# Nanobody substitutions against a putative transcriptional regulator

The target was a putative transcriptional regulator from Hyphomicrobiales.

Target sequence: MSRLRQILGRNLRLARNRLKLSQEVLAGESGVDRTYVSGIERGLRNPSVDLIEKLAGALGVTAADLITDPAPESLRRKPDEDAEAEASG

Starting nanobody, numbered sequentially along the chain: ELQLVESGGGLVQAGGSLTVSCAASGRTSSIRVMGWSRQAPGKERELVAVIFGTGGIYYADTVKGRFTISRDNAKNTLYLQMNSLKPEDTAMYYCAARVTEGPIKVYWGQGTQVTVSG

This is the structural model for those sequences.
């Protein structure tokens, strides 16, 4: 569907999960319902640029980080390496 | 690289108090989010408290009202003041931080053990 929505959804989920935040916790800090956060992460919502900036600020990333396709080496691989490191701790 | 070192853990009686600390070194000027998680034996690591990049603070329901998170930016140190401790607070406590530069990544410390007896 929307390429940008898919990129945003994956990056938001990655940024949130690495801090061990639930969707509900992030939603509370960002002033939206958890289901709206879930919809963004699934690529089903078209959030405003203001909301993207607010989500980025809460997570300590930039809005650019959330909408950039993250893949210098591989378009689909990098989150697995970081996730495995976190899981073992 | 950012490094995080926790300290201040120990053995304490139920109902007692303890403060754990997390000293950050390296790329400390880029730190935007810091928080505490804990892991009891045989359980998954769970979020305890976080200071968001916005300055907002979250506490897990299990610790709200008993724990206070704070950050001293001049010393690059995060604190968790734990009051009214319960045996179920027994866990390894881990510090986490995110910086704005580089990949979407979180740095973790080695942990400090808190054991609540009684």
């Amino acid at each position: 569907m929307s390429r940008l929505r898919q990129i945003l959804g994956r990056n938001l989920r990655l940024a949130r999960n690495r801090l061990k935040l639930s969707q509900e916790v992030l939603a509370g800090e960002s002033g939206v319902d958890r289901t709206y956060v879930s919809g963004i992460e699934r690529g089903l919502r078209n959030p405003s640029v203001d909301l993207i900036e607010k989500l980025a600020g809460a997570l300590g990333v930039t809005a650019a980080d959330l909408i950039t396709d993250p893949a210098p080496e591989s378009l689909r691989r990098k989150p697995d390496e970081d996730a495995e490191a976190e899981a073992s701790g | 690289e950012l490094q995080l070192v926790e300290s201040g853990g120990g053995l304490v009686q139920a109902g007692g108090s303890l403060t754990v600390s997390c000293a950050a070194s390296g790329r400390t000027s880029s730190i935007r989010v810091m928080g505490w998680s804990r892991q009891a034996p045989g359980k998954e690591r769970e979020l305890v408290a976080v200071i968001f990049g916005t300055g907002g603070i979250y506490y897990a329901d299990t610790v709200k009202g008993r724990f206070t998170i704070s950050r001293d930016n001049a010393k690059n140190t995060l604190y968790l003041q734990m009051n009214s401790l319960k045996p179920e607070d027994t866990a390894m406590y881990y510090c986490a931080a995110r910086v704005t530069e580089g990949p979407i990544k979180v740095y973790w410390g080695q942990g400090t053990q808190v054991t609540v007896s009684g």

All structures here were computed, so every effect on binding is a prediction rather than a measurement.

## CDR2 and CDR3 against the target's helices

The first mutant changed G to E at position 53, in CDR2, and was expected to reduce affinity. The binder's G53 had made a backbone-to-backbone hydrogen bond with target A58, whereas the mutant could not be placed reliably on the target. Glycine may suit this close approach because it has no side chain to accommodate. The starting design remained the baseline.

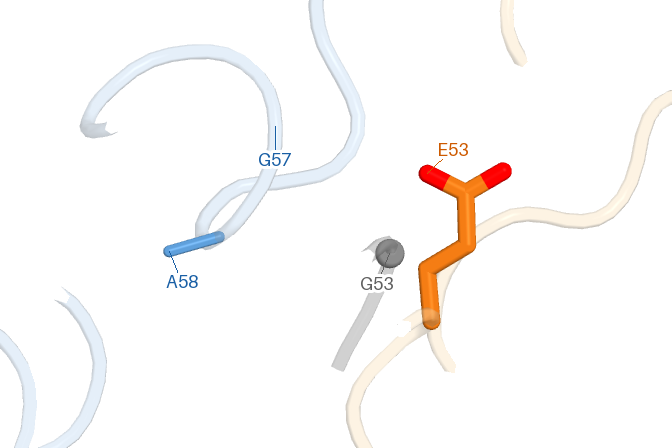
G to E at position 53 beside target G57 and A58, with the old residue in gray, the new one in orange and the target's residues in blue. In every panel, a dashed line is a polar contact in that particular model; some don't hold up in repeat predictions, and the text doesn't count them.

Pairing Y to L at position 58 with V to L at position 106 was expected to reduce affinity sharply. In the baseline, Y58 in CDR2 rested on target V25, and V106 in CDR3 lay against target R18 and L19. No dependable binding arrangement emerged with the two leucines, and the damage could not be assigned to either one.

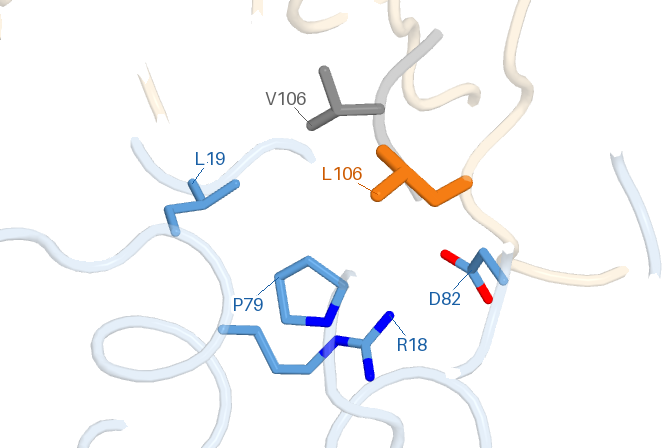
V to L at position 106, near target R18 and L19.

Next came Y to F at position 58 with R to N at position 98, a combination predicted to reduce affinity. F58 still met target V25. In CDR3, R98 had hydrogen-bonded to the backbone of target A15 and L59 while lying against A15, L19, G60 and V61. The shorter N98 kept only the bond to L59 and the contact with L19. That reduced reach is a plausible cause, though neither substitution was tested alone.

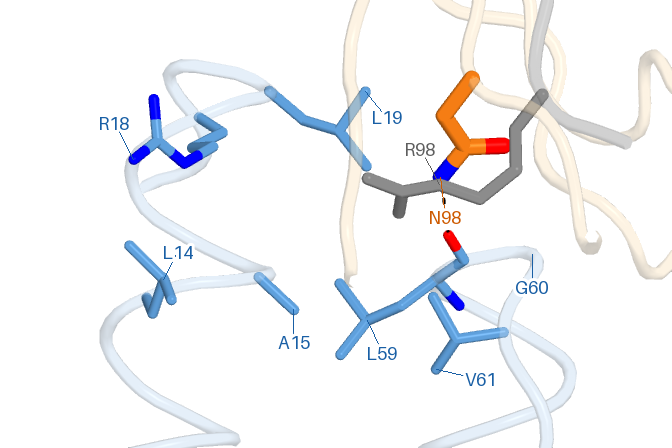
R to N at position 98, among target A15, L19, L59, G60 and V61.

## Around target L19, L21 and G60

A large reduction in affinity was expected from V to Y at position 33, in CDR1. The binder's V33 had nestled against target L19 and L59, and the tyrosine mutant gave no convincing complex. A phenol ring was probably too bulky for that space.

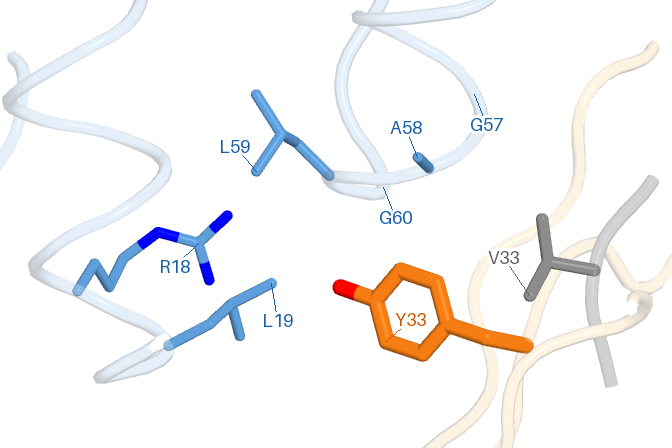
V to Y at position 33, facing target L19, A58 and L59.

Changing F to Y at position 52, in CDR2, was also predicted to reduce affinity greatly. F52 had contacted target L21, E29 and A58, but with Y52 the binder's placement became uncertain. Tyrosine adds only a hydroxyl, which suggests that this site had little room or no suitable partner for a polar group.

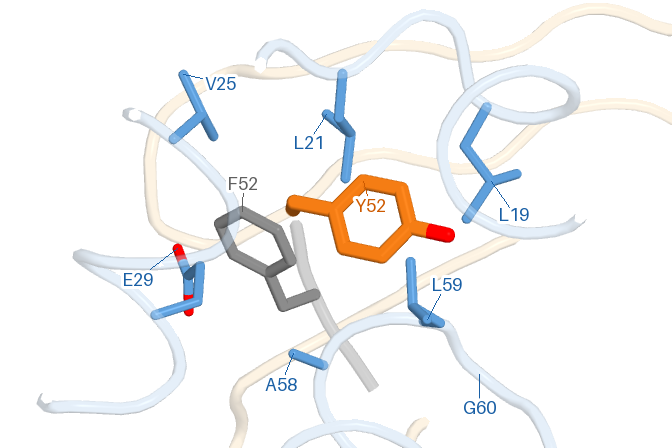
F to Y at position 52, with target L21, V25, E29 and A58.

The substitution of T to W at position 100, in CDR3, was expected to reduce affinity severely. T100 had only grazed target G60 and D65, yet the tryptophan mutant had no trustworthy fit. A residue with little contact may still lack the space for a much larger replacement.

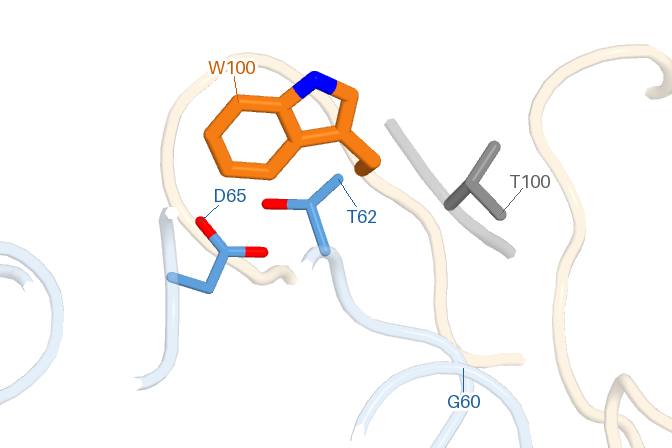
T to W at position 100, near target G60, T62 and D65.

## CDR2 along target V25, E29 and A58

Changing Y to H at position 58 was expected to enhance affinity, and this mutant became the baseline. H58 sat against target V25 just as tyrosine had. The smaller ring evidently sufficed for that contact, but the contacts did not explain the gain.

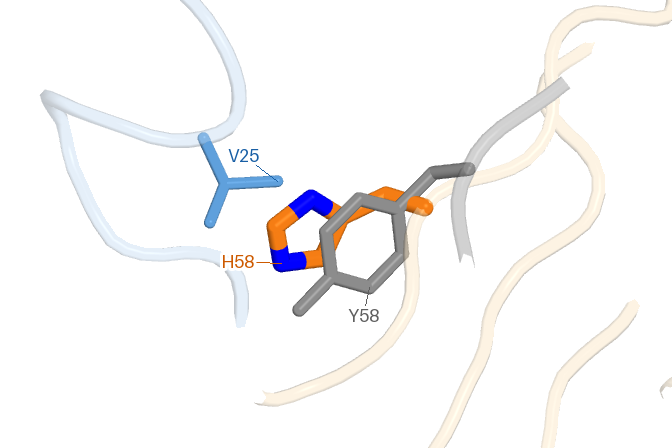
Y to H at position 58, beside target V25.

On that baseline, T to S at position 54 was predicted to reduce affinity. Both residues hydrogen-bonded to target E29, but only threonine also leaned on target A58. Serine lacks threonine's methyl group, which may have supplied useful packing in this arrangement. The baseline kept T54.

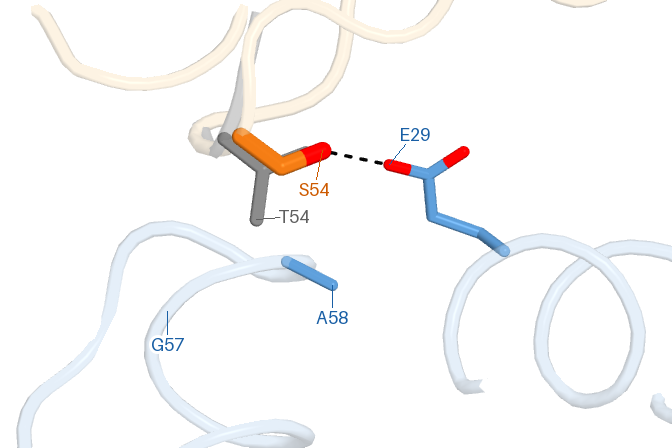
T to S at position 54, with target E29, G57 and A58.

A mutant combining G to V at position 53 with T to N at position 54 was expected to reduce affinity. V53 lost the backbone bond to target A58 and only brushed G57 and G60, while N54 kept the bond to target E29 without resting on A58. The binder's V33 also lost target L59, and its F52 lost A58. Together, the substitutions seemed to ease the binder away from this helix end.

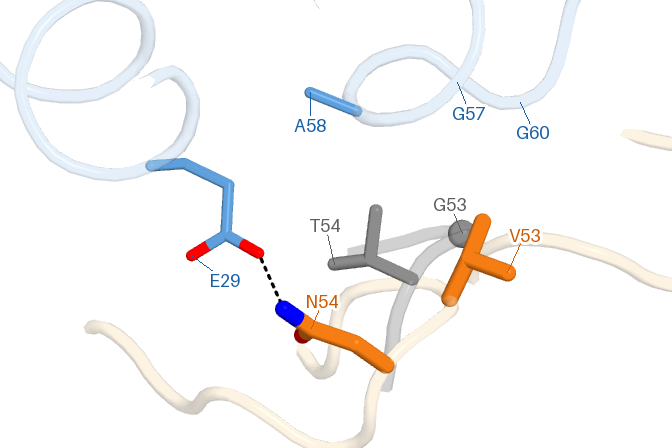
G to V at position 53 and T to N at position 54, near target E29, G57, A58 and G60.

With G to Y at position 56, the prediction was a steep reduction in affinity. G56 had scarcely reached target E29. The tyrosine pressed against it, while the binder's T54 lost its contact with target A58. The ring may have disturbed the loop, though these contact changes hardly accounted for so large an effect.

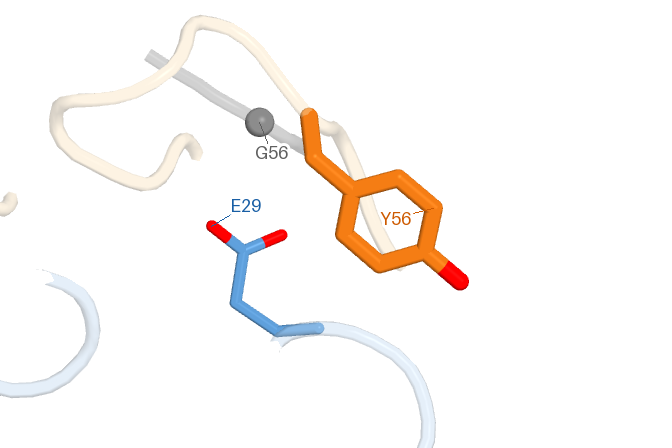
G to Y at position 56, next to target E29.

## CDR3 between target A15 and D65

Together, R to L at position 98 and T to A at position 100 were expected to enhance affinity, and both entered the baseline. L98 gave up arginine's hydrogen bonds and its contacts with target G60 and V61, but stayed against A15 and L19. Position 100 went from a faint contact with target G60 to faint ones with V61 and D65.

The binder also shifted, bringing framework residue W108 onto target R18 and taking T54 off target A58. Leucine may suit the nonpolar patch better than arginine or asparagine, but its effect could not be separated from that of the alanine.

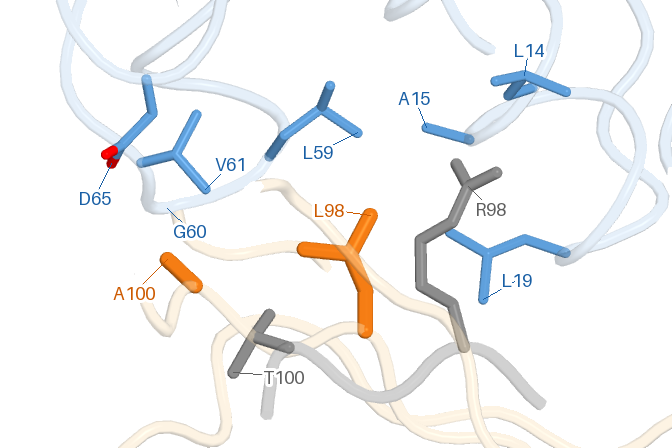
R to L at position 98 and T to A at position 100, with target A15, L19, V61 and D65.

The pairing of G to S at position 56 with I to K at position 104 was predicted to reduce affinity heavily. S56 gained a hydrogen bond to target E29. Where I104 had lain against target V61 and D65, K104 formed a salt bridge with D65 and a backbone hydrogen bond to target R18. However, the binder moved, pulling its R45 and L47 off target K20 and its V50 off target L21. The new polar bonds apparently could not repay the packing lost elsewhere.

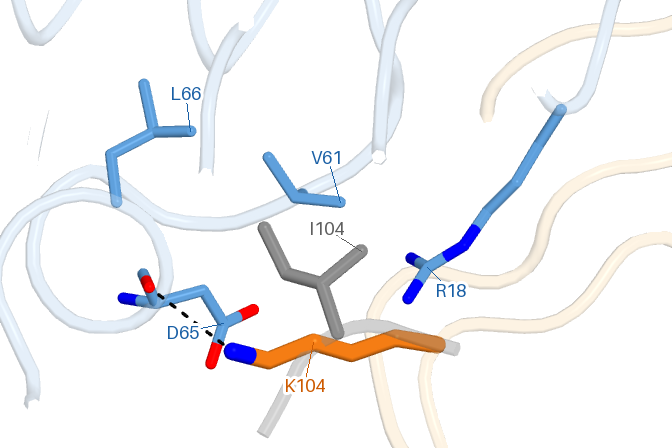
I to K at position 104, among target R18, V61, D65 and L66.

Changing I to M at position 104 was expected to leave affinity about the same. Methionine kept target V61 and exchanged D65 for N11 and L66. Meanwhile, the binder's L98 traded target A15 for L59, and W108 lost target R18. These gains and losses may have canceled out, and I104 stayed in the baseline.

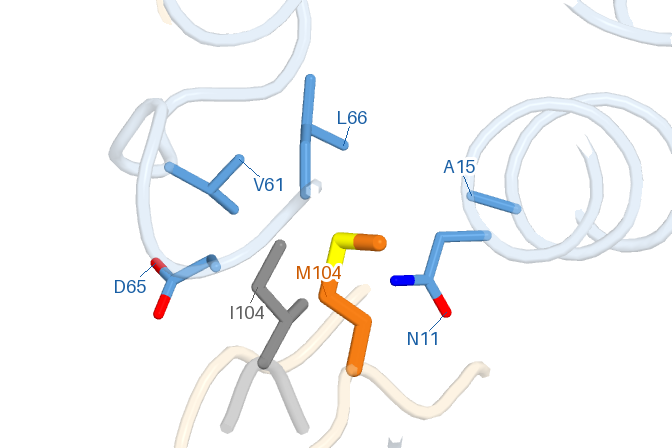
I to M at position 104, with target N11, V61, D65 and L66.

## Either side of target L59

An enhancement in affinity was expected from T to S at position 54 combined with A to V at position 100, and both were carried forward. S54 kept the hydrogen bond to target E29, settled against A58 and made backbone-to-backbone bonds with G57 and A58. V100 packed against target V61 and D65, which alanine had only skimmed.

Serine alone had been unfavorable on an earlier baseline. It may have fitted differently once the binder had shifted, or valine may have supplied the gain by filling a modest gap.

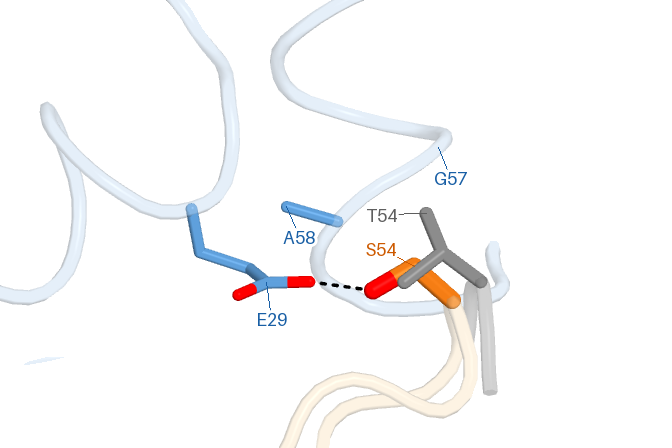
T to S at position 54, alongside target E29, G57 and A58.

Combining S to R at position 54 with H to M at position 58 was expected to reduce affinity. M58 still touched target V25. R54 bonded to the backbone of target E29 and lay against G57, but serine's backbone bonds to G57 and A58 were gone, and neither R54 nor F52 rested on A58. The long arginine may have loosened the loop's fit, although methionine could also have contributed.

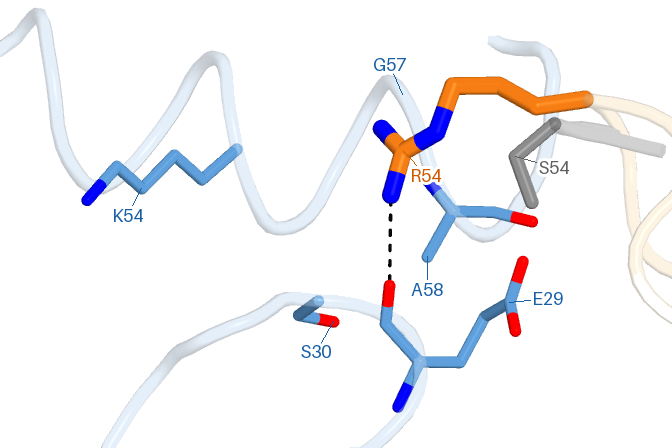
S to R at binder position 54, near target E29, G57 and A58.

Little change in affinity was predicted for V to A at position 33 with Y to R at position 107, and neither was retained. A33 kept only a glancing contact with target L59 in place of valine's packing against L19 and L59. The binder's L98 moved from target L19 to L59, perhaps compensating. Position 107, in CDR3, made no consistent target contact with either side chain.

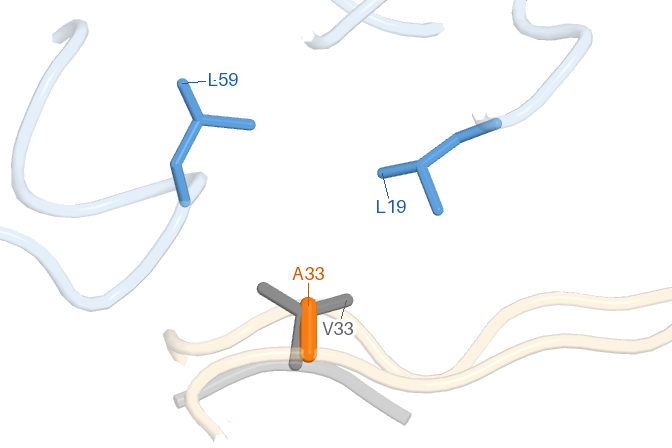
V to A at position 33, facing target L19 and L59.

## CDR2 and the base of CDR3

A mutant with H to I at position 58 and V to Y at position 106 was expected to reduce affinity drastically. H58 had contacted target V25, and V106 target R18 and L19, but the mutant yielded no reliable complex. Both mutants that enlarged V106 fared badly, hinting at limited room. Both also put a branched aliphatic residue at position 58, however, so the cause stayed ambiguous.

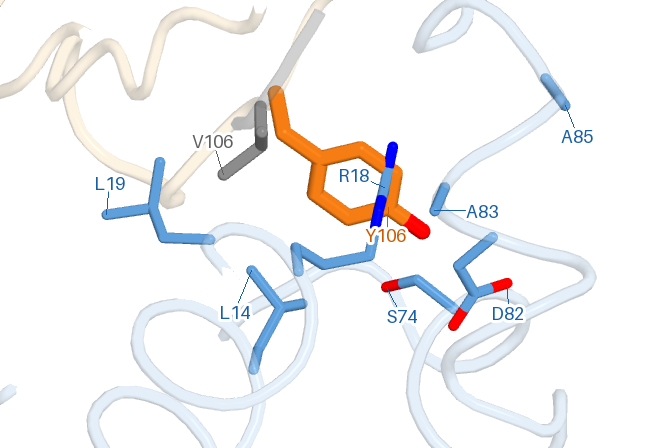
V to Y at position 106, overlaid on the baseline's binding arrangement near target L14, R18 and L19.

For G to Y at position 56 with Y to H at position 107, the expectation was a major reduction in affinity. G56 had lain just within reach of target E29, Y107 had no lasting contact, and the mutant's position on the target was unresolved. Y56 was the likelier cause, since it had been strongly unfavorable alone.

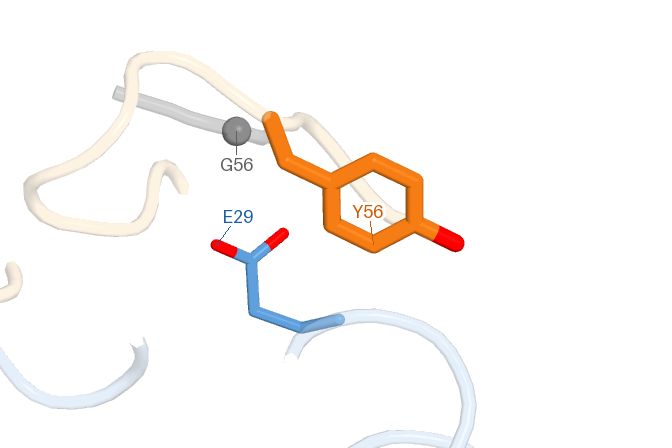
G to Y at position 56, shown with target E29.

Changing F to H at position 52 and S to M at position 54 was predicted to reduce affinity by a wide margin. F52 had been surrounded by target L21, V25, E29 and A58, while S54 bonded to E29, G57 and A58. No credible arrangement replaced these contacts. A more polar ring and a longer neighbor with no hydroxyl could each have spoiled the fit.

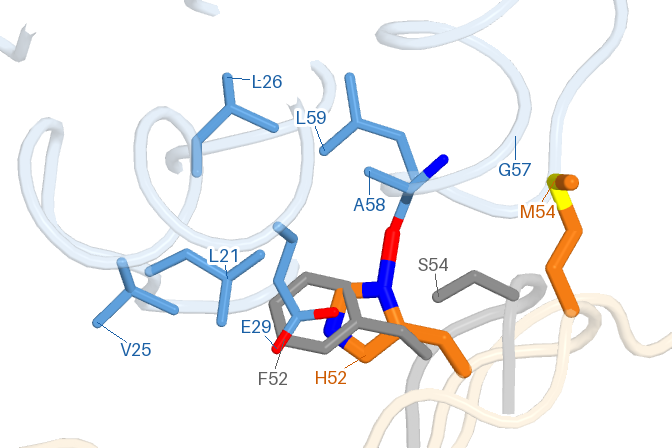
F to H at position 52 and S to M at position 54, among target L21, V25, E29, G57 and A58.

## The whole interface

The best design overall differed from the start by T to S at position 54, Y to H at position 58, R to L at position 98 and T to V at position 100. Its interface was modeled with confidence, and the substitutions together were expected to enhance affinity greatly.

Best design: ELQLVESGGGLVQAGGSLTVSCAASGRTSSIRVMGWSRQAPGKERELVAVIFGSGGIHYADTVKGRFTISRDNAKNTLYLQMNSLKPEDTAMYYCAALVVEGPIKVYWGQGTQVTVSG

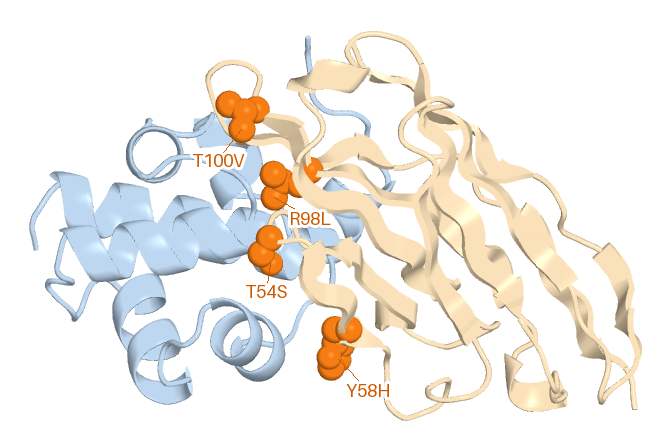
The whole final complex, with the target in pale blue, the binder in pale orange and the side chains that differ from the start as orange spheres.

In CDR2, the predictions favored a compact loop held close to target E29, G57 and A58. That meant phenylalanine at position 52, glycine at 53 and 56, and a small hydroxyl-bearing residue at 54, where the choice between serine and threonine seemed to depend on context. Histidine was preferred to tyrosine at position 58, against target V25.

Elsewhere, they favored nonpolar side chains of moderate size. The binder's L98 covered target A15 and L19, V100 met V61 and D65, and V106 lay on R18 and L19. Position 33 accepted valine or, in a double mutant, alanine, while position 104 accepted isoleucine or methionine. The binder's R45, L47 and V50 extended the interface over target K20 and L21, with its R32 on G60 and V61 and its W108 on R18.

The predictions argued against large aromatic residues at positions 33, 56 and 100, and against a more polar ring at 52. Less certainly, because the evidence came from double mutants, they disfavored larger residues at 54 and 106, and new polar bonds gained at the cost of packing on target K20 and L21.